Client: The target is the sulfur reduction protein DsrE from Actinomycetota, and the binder is a nanobody.

Target sequence: MSETLLFCNSHGADDPERATVPFIAAATAAVSGRTAVVVCTVEAVNLGVPGVADGIEEQGMPPLGDLVRQFTDAGGEIWLCSACALKRDITGDMELVPGATIVGAARIVEALTEGRAITLA

Starting nanobody: QVQLQESGGGTVQPGGSLKLSCSAAPEITSYIRLAGWFRQAPGQEREFVAGIRWRRGDTYYADSVKGRFTISRDNAMNAVYLQMNSVKAEDTAVYYCAAQLLYNGKIEEKYVAYWGQGTQVTVSS

This is the structural model for those sequences.
Amino acid sequence: MSETLLFCNSHGADDPERATVPFIAAATAAVSGRTAVVVCTVEAVNLGVPGVADGIEEQGMPPLGDLVRQFTDAGGEIWLCSACALKRDITGDMELVPGATIVGAARIVEALTEGRAITLA
Amino acid sequence: QVQLQESGGGTVQPGGSLKLSCSAAPEITSYIRLAGWFRQAPGQEREFVAGIRWRRGDTYYADSVKGRFTISRDNAMNAVYLQMNSVKAEDTAVYYCAAQLLYNGKIEEKYVAYWGQGTQVTVSS
Repeated sequence: MSETLLFCNSHGADDPERATVPFIAAATAAVSGRTAVVVCTVEAVNLGVPGVADGIEEQGMPPLGDLVRQFTDAGGEIWLCSACALKRDITGDMELVPGATIVGAARIVEALTEGRAITLA
Repeated sequence: QVQLQESGGGTVQPGGSLKLSCSAAPEITSYIRLAGWFRQAPGQEREFVAGIRWRRGDTYYADSVKGRFTISRDNAMNAVYLQMNSVKAEDTAVYYCAAQLLYNGKIEEKYVAYWGQGTQVTVSS
């Protein structure tokens, strides 16, 4: 019985390295057949907007857009905190990155309680 | 493929008016969060002129153009406009339309995803 891995990420274009590290780990987990979610808060919710991750690259690391596509192609899910998303004009009527959904605090807390929360950067 | 297309540049006398237009390709309009105008005069760094929050319509301006320029957006036409009134010689520049896909409060040059090719505005008597 596999446990859902929840990778917490609060960075986007504001800190390319800290935005990228969680996706390196999450993509590796998803490609290996694990159930993985990246939980985006604060600046990271912008990563749910198509094209944003493609503009983010830390020297010496894979481009973030490629990691996001690899992760979601492997069945990974991206959760965008609803309060953080609304603050940034990201709403449910938008086309989001494949695999991304806007999720409320109650669902996030439930998932963190039932799975394994991971903060790497 | 051109994602942003400017028009409306030209020569105008000091104190005159000019309206710049920028149309956004349909494939990017649902993703734009901030749009705006920048300008670059010969020998100068490109500088911010005016910005607009795509969805909510909040506007903001560089101090040098406040009260003279107005930025606006037309949802039906997927277009952004810059109305330039009371123009001065120092407004002479190439004007660039810009679109930013992420929201972080204001449009910033380093986060701009799409640029227009630029349109020349020349203020001369």

Consultant: All structures and outcomes here come from computation, not from experiment.

Client: The first trial pairs Y31R in the binder's CDR1 with L102W in CDR3, numbering each chain sequentially. Do these edits make it stick better?

Consultant: No, they make predicted binding worse, so the starting design remains the reference, the best so far. Binder Y31 rests against target P50 and hydrogen-bonds to target E95; arginine trades both contacts for a hydrogen bond to the P50 backbone. Binder W102 keeps leucine's contacts with target N46 and V52 and also reaches A13. Losing the tyrosine may be costly, or tryptophan may be too bulky, but the pair does not separate these effects.

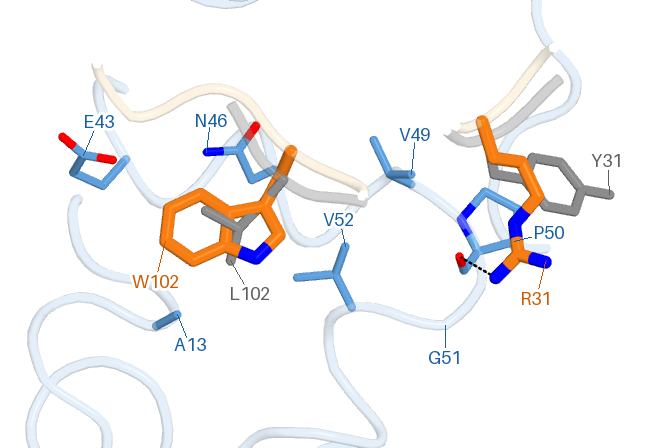
Y31R and L102W near target A13, N46, P50 and V52, with old side chains in gray, new ones in orange and target residues in blue. In every panel, a dashed line is a polar contact in that particular model; a bond that most other predictions lack is treated as absent in the text.

Client: After R33S in CDR1 and R55S in CDR2, how well does the nanobody bind?

Consultant: Far less well than the reference, by prediction. Binder R33 hydrogen-bonds to the backbone of target D89 and lies against D89 and M94. Binder R55 also contacts D89, hydrogen-bonds to target T91 and forms a salt bridge with target D93. The variant cannot be placed reliably on the target. Serines are probably too short to replace these contacts, though either edit could be responsible.

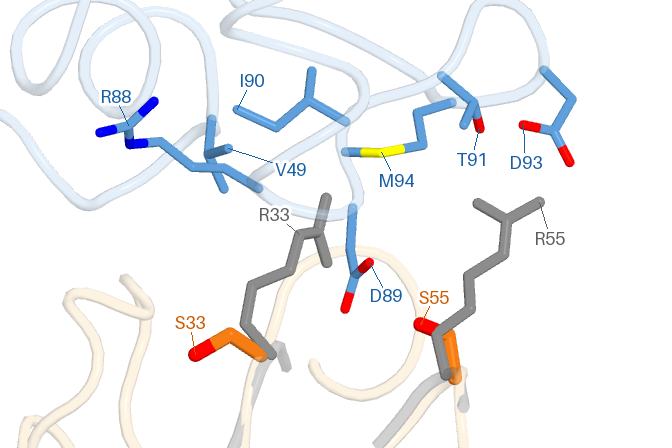
R33S and R55S laid onto the reference pose, near target D89, T91, D93 and M94.

Client: Which better describes R53Q, in CDR2: a stronger binder than the reference, or a weaker one?

Consultant: A weaker one, as modelled. Binder R53 makes a salt bridge with target D89 and a hydrogen bond to the backbone of target K87, whereas glutamine holds no lasting contact. The loss spreads: binder R33 lets go of the D89 backbone, and binder R56 loses both its salt bridge with D89 and its hydrogen bond to the backbone of target L86. A positive charge here may help seat the binder around that aspartate.

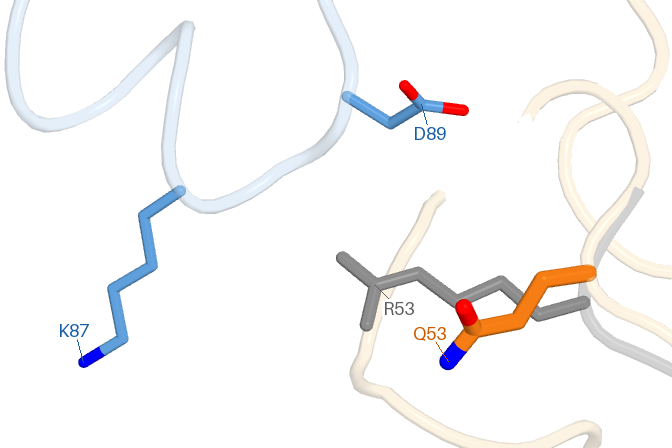
R53Q beside target K87 and D89.

Client: Would a variant with R33F and the CDR3 edit L101N bind less well than the reference?

Consultant: No, it is predicted to bind far better, and it becomes the reference with both edits carried forward. Binder F33 gives up arginine's hydrogen bond but still lies against target D89 and M94, and adds V49 and I90. An aromatic ring plausibly suits this largely hydrophobic patch better than a charged group does. Binder R55 also gains contact with M94. Where binder L101 sits against target G51, asparagine only brushes the stretch from V49 to V52. Neither edit can take the credit alone.

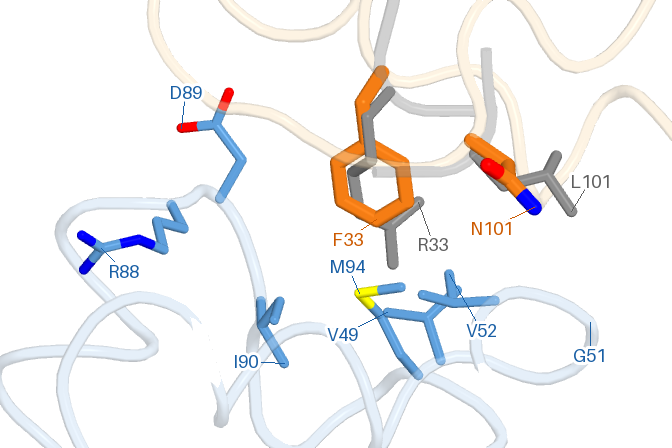
R33F and L101N among target V49, G51, V52, D89, I90 and M94.

Client: Is the effect of N101D on affinity positive, negative, or null?

Consultant: Strongly negative, in the prediction. Binder N101 lightly touches target V49, P50, G51 and V52, and with aspartate no dependable bound arrangement emerges. The two side chains are nearly the same size, so the likely trouble is a negative charge beside backbone carbonyls and nonpolar groups, or the loss of the amide's hydrogen-bond donor.

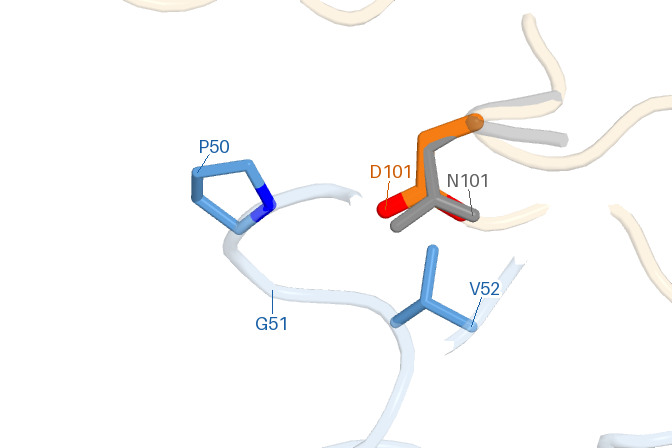
N101D laid onto the reference pose, beside target P50, G51 and V52.

Client: Does N101Q make the binder stick better to the target?

Consultant: No, it makes computed binding far worse. Glutamine replaces asparagine's glancing contacts with a hydrogen bond to the backbone of target P50 and packing against target V52. Those contacts look favorable and do not explain the result. Perhaps the longer side chain fits only at some cost to the surrounding loop.

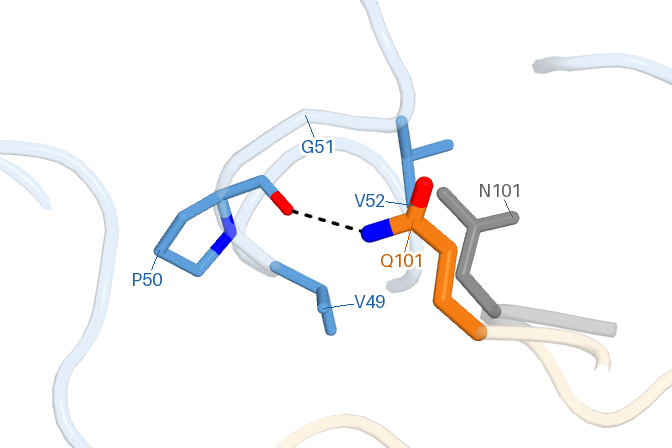
N101Q beside target V49, P50, G51 and V52.

Client: After Y103Q and Y111F, both in CDR3, how well does the nanobody bind?

Consultant: It is expected to bind far less well than the reference. Binder Y103 lies against target R88 while its backbone hydrogen-bonds to target N46, and binder Y111 contacts target A13. The variant's placement is too uncertain to read new contacts from. Aromatic rings often pack well against arginine, so losing the ring at 103 is a plausible cause, but the missing hydroxyl at 111 could also matter.

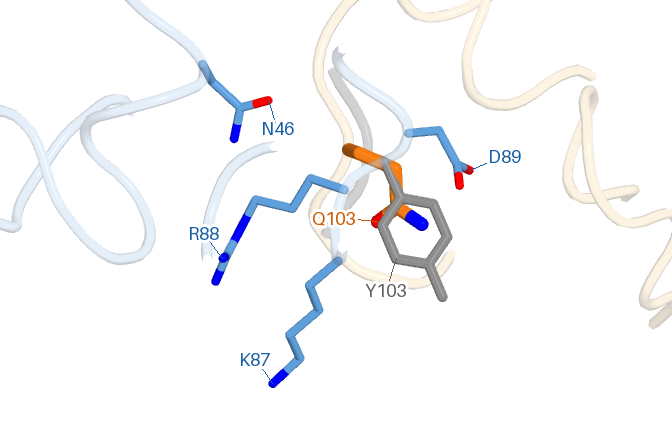
Y103Q near target N46, K87, R88 and D89.

Client: Is the F33N variant a stronger binder than the reference, or a weaker one?

Consultant: A much weaker one, by prediction. The edit removes the ring that covers target V49, D89, I90 and M94, and leaves no trustworthy model of the complex. As a single edit, it shows that binder F33 matters in this reference, probably because a small polar amide cannot cover the same nonpolar surface.

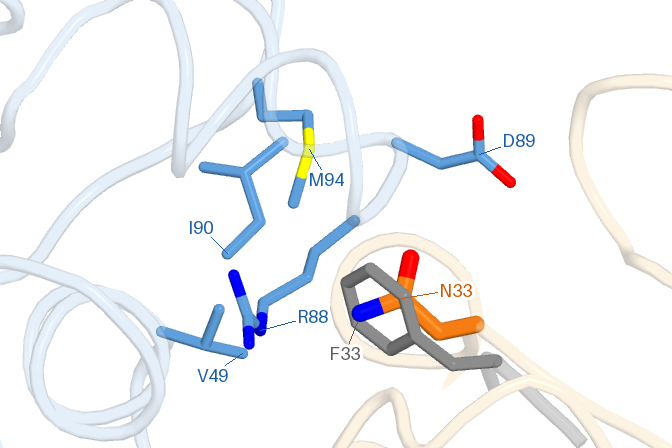
F33N near target V49, D89, I90 and M94.

Client: Would S30A, in CDR1, bind less well than the reference?

Consultant: No, it is predicted to bind about as well, and the reference keeps its serine. Both side chains only graze target M94, which suggests that the hydroxyl contributes little at this edge of the interface.

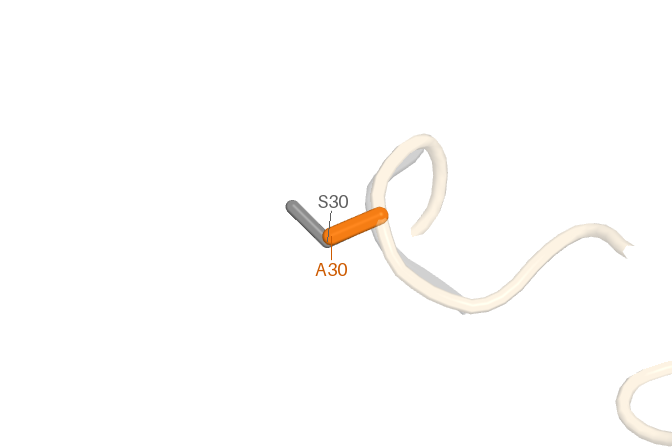
S30A, with no target residue close enough to be drawn.

Client: Is the effect of R53K on affinity positive, negative, or null?

Consultant: Roughly null, as computed, so arginine stays. Lysine does not maintain arginine's salt bridge with target D89 or its hydrogen bond to the backbone of target K87. Binder R55 also loses its contact with D89, but binder R56 picks up a hydrogen bond to the K87 backbone. Since lysine is tolerated here and glutamine sets the starting design back, positive charge may matter more than the exact contacts, although the two trials have different references.

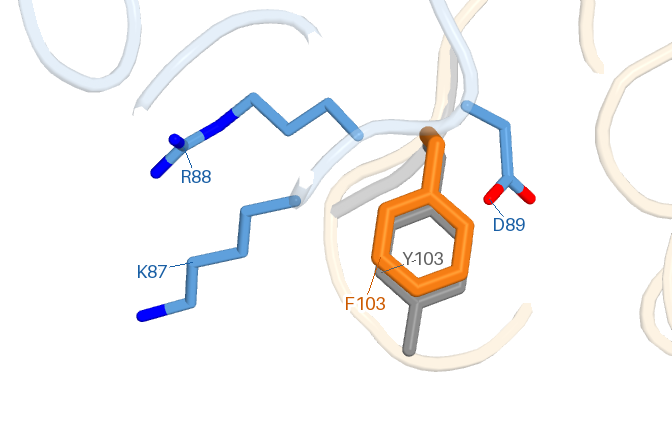
Y103F beside target K87, R88 and D89.

Client: Does the trial with Y31G and Y103F, which comes just before R53K and has the same reference, make the binder stick better?

Consultant: No, it makes predicted binding worse. Binder F103 preserves both the backbone hydrogen bond to target N46 and the packing against target R88. Binder G31, however, loses tyrosine's contact with target P50 and finds no stable replacement. That points toward position 31, since aromatic rings pack well on proline and glycine can loosen a loop, but neither edit is isolated. Like R53K, the pair is left behind.

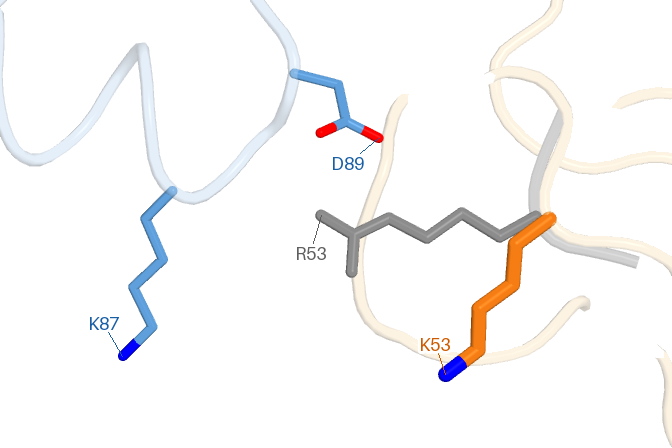
R53K beside target K87 and D89.

Client: After R55Y and Y103L, how well does the nanobody bind?

Consultant: Far less well than the reference, according to the prediction. In the reference, binder R55 lies along target D89 and M94, and binder Y103 engages target N46 and R88. The variant has no convincing docked position. Tyrosine removes a positive charge near an aspartate, and leucine removes the flat ring beside an arginine; either or both could account for the drop.

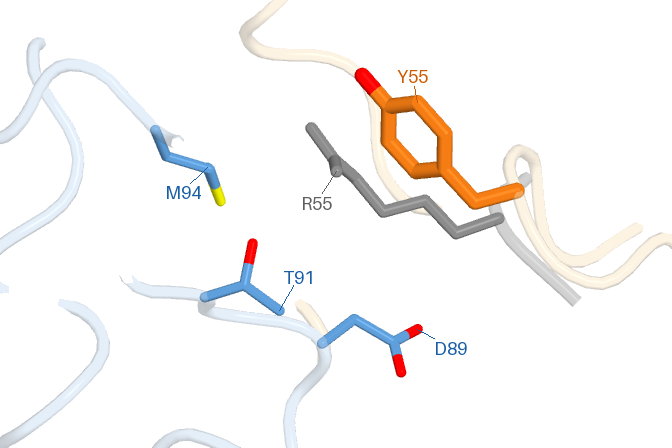
R55Y laid onto the reference pose, near target D89, T91 and M94.

Client: Which better describes N101I: stronger than the reference, or weaker?

Consultant: Far weaker, as modelled. Asparagine skims target V49 through V52, while the isoleucine variant cannot be positioned with any certainty. With aspartate and glutamine also faring badly, this reference seems to need a short, neutral, polar side chain at binder position 101. Its role may be to shape CDR3, since such light contacts hardly explain the sensitivity.

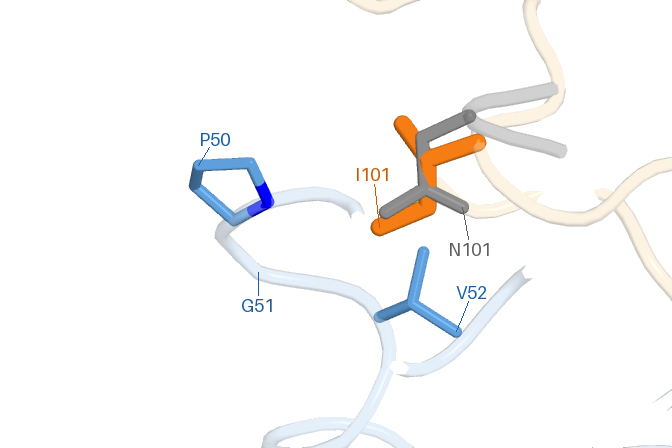
N101I laid onto the reference pose, beside target P50, G51 and V52.

Client: Would N104H, in CDR3, bind less well than the reference?

Consultant: No, it is expected to bind about as well, and the edit is not carried forward. Binder N104 scarcely reaches target E43, whereas histidine hydrogen-bonds to it. The new bond may do little more than replace bonds that both groups would otherwise make with water.

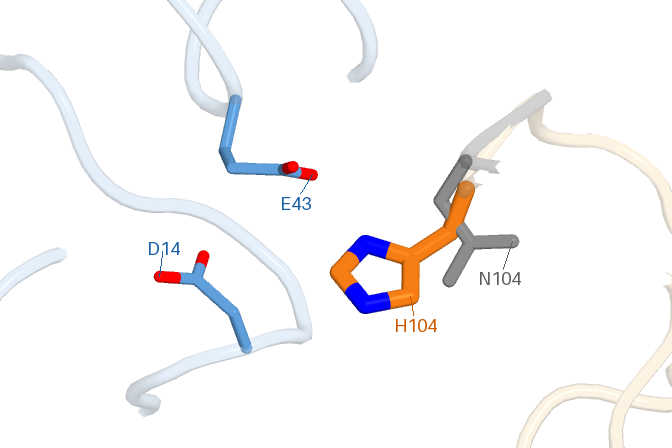
N104H near target D14 and E43.

Client: Is the effect of L102F on affinity positive, negative, or null?

Consultant: Positive, by prediction, and this variant becomes the reference. Binder F102 retains leucine's contacts with target N46 and V52 and extends to target A13, so the ring probably fills the space more completely. Tryptophan reaches the same residues in the first trial, where the setback could stem from its extra bulk or from the accompanying Y31R.

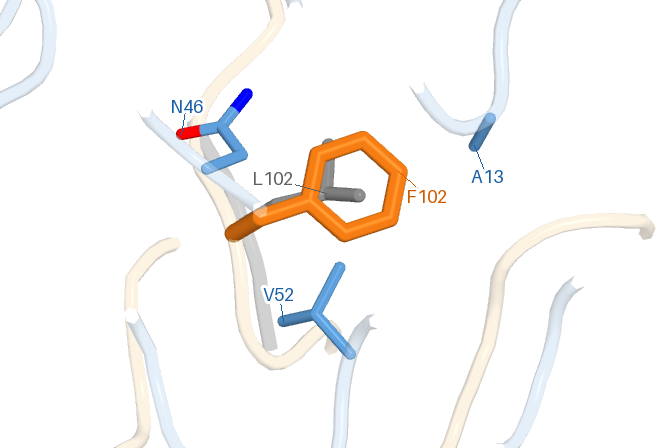
L102F among target A13, N46 and V52.

Client: Which design is best overall?

Consultant: The one carrying R33F, L101N and L102F. It is predicted to bind far better than the starting nanobody, and its interface is modelled with confidence.

Final nanobody: QVQLQESGGGTVQPGGSLKLSCSAAPEITSYIFLAGWFRQAPGQEREFVAGIRWRRGDTYYADSVKGRFTISRDNAMNAVYLQMNSVKAEDTAVYYCAAQNFYNGKIEEKYVAYWGQGTQVTVSS

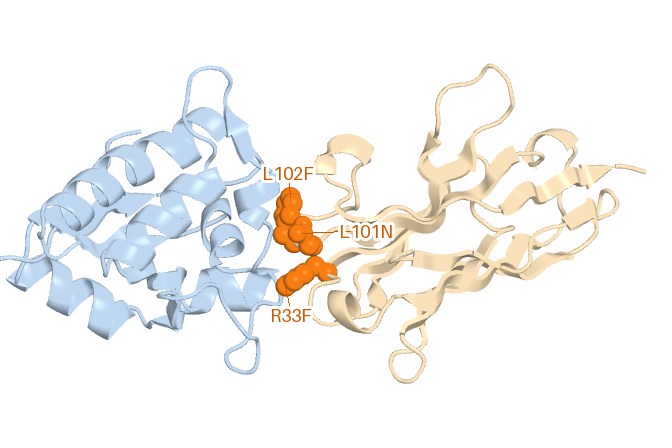
The whole final complex, with the target in pale blue, the binder in pale orange and the side chains changed by R33F, L101N and L102F as orange spheres.

Client: What does this target want from a binder?

Consultant: The predictions favor phenylalanine at binder position 33, over target V49, I90 and M94, and at 102, against target A13, N46 and V52. At binder position 101 they strongly favor asparagine over aspartate, glutamine or isoleucine, and at 53 they favor a positive side chain near target D89.

They also support keeping binder Y31 on target P50, binder R55 along target D89 and M94, and an aromatic ring at binder position 103 against target R88, though that evidence comes only from paired edits. Binder Y111 contacts target A13 and, in the final design, hydrogen-bonds to its backbone, but is never tested alone. Binder positions 30 and 104 tolerate the edits tried without gaining from them. The predictions argue against swapping interface rings for small or polar side chains, removing positive charge near target D89, and assuming that an extra hydrogen bond means tighter binding.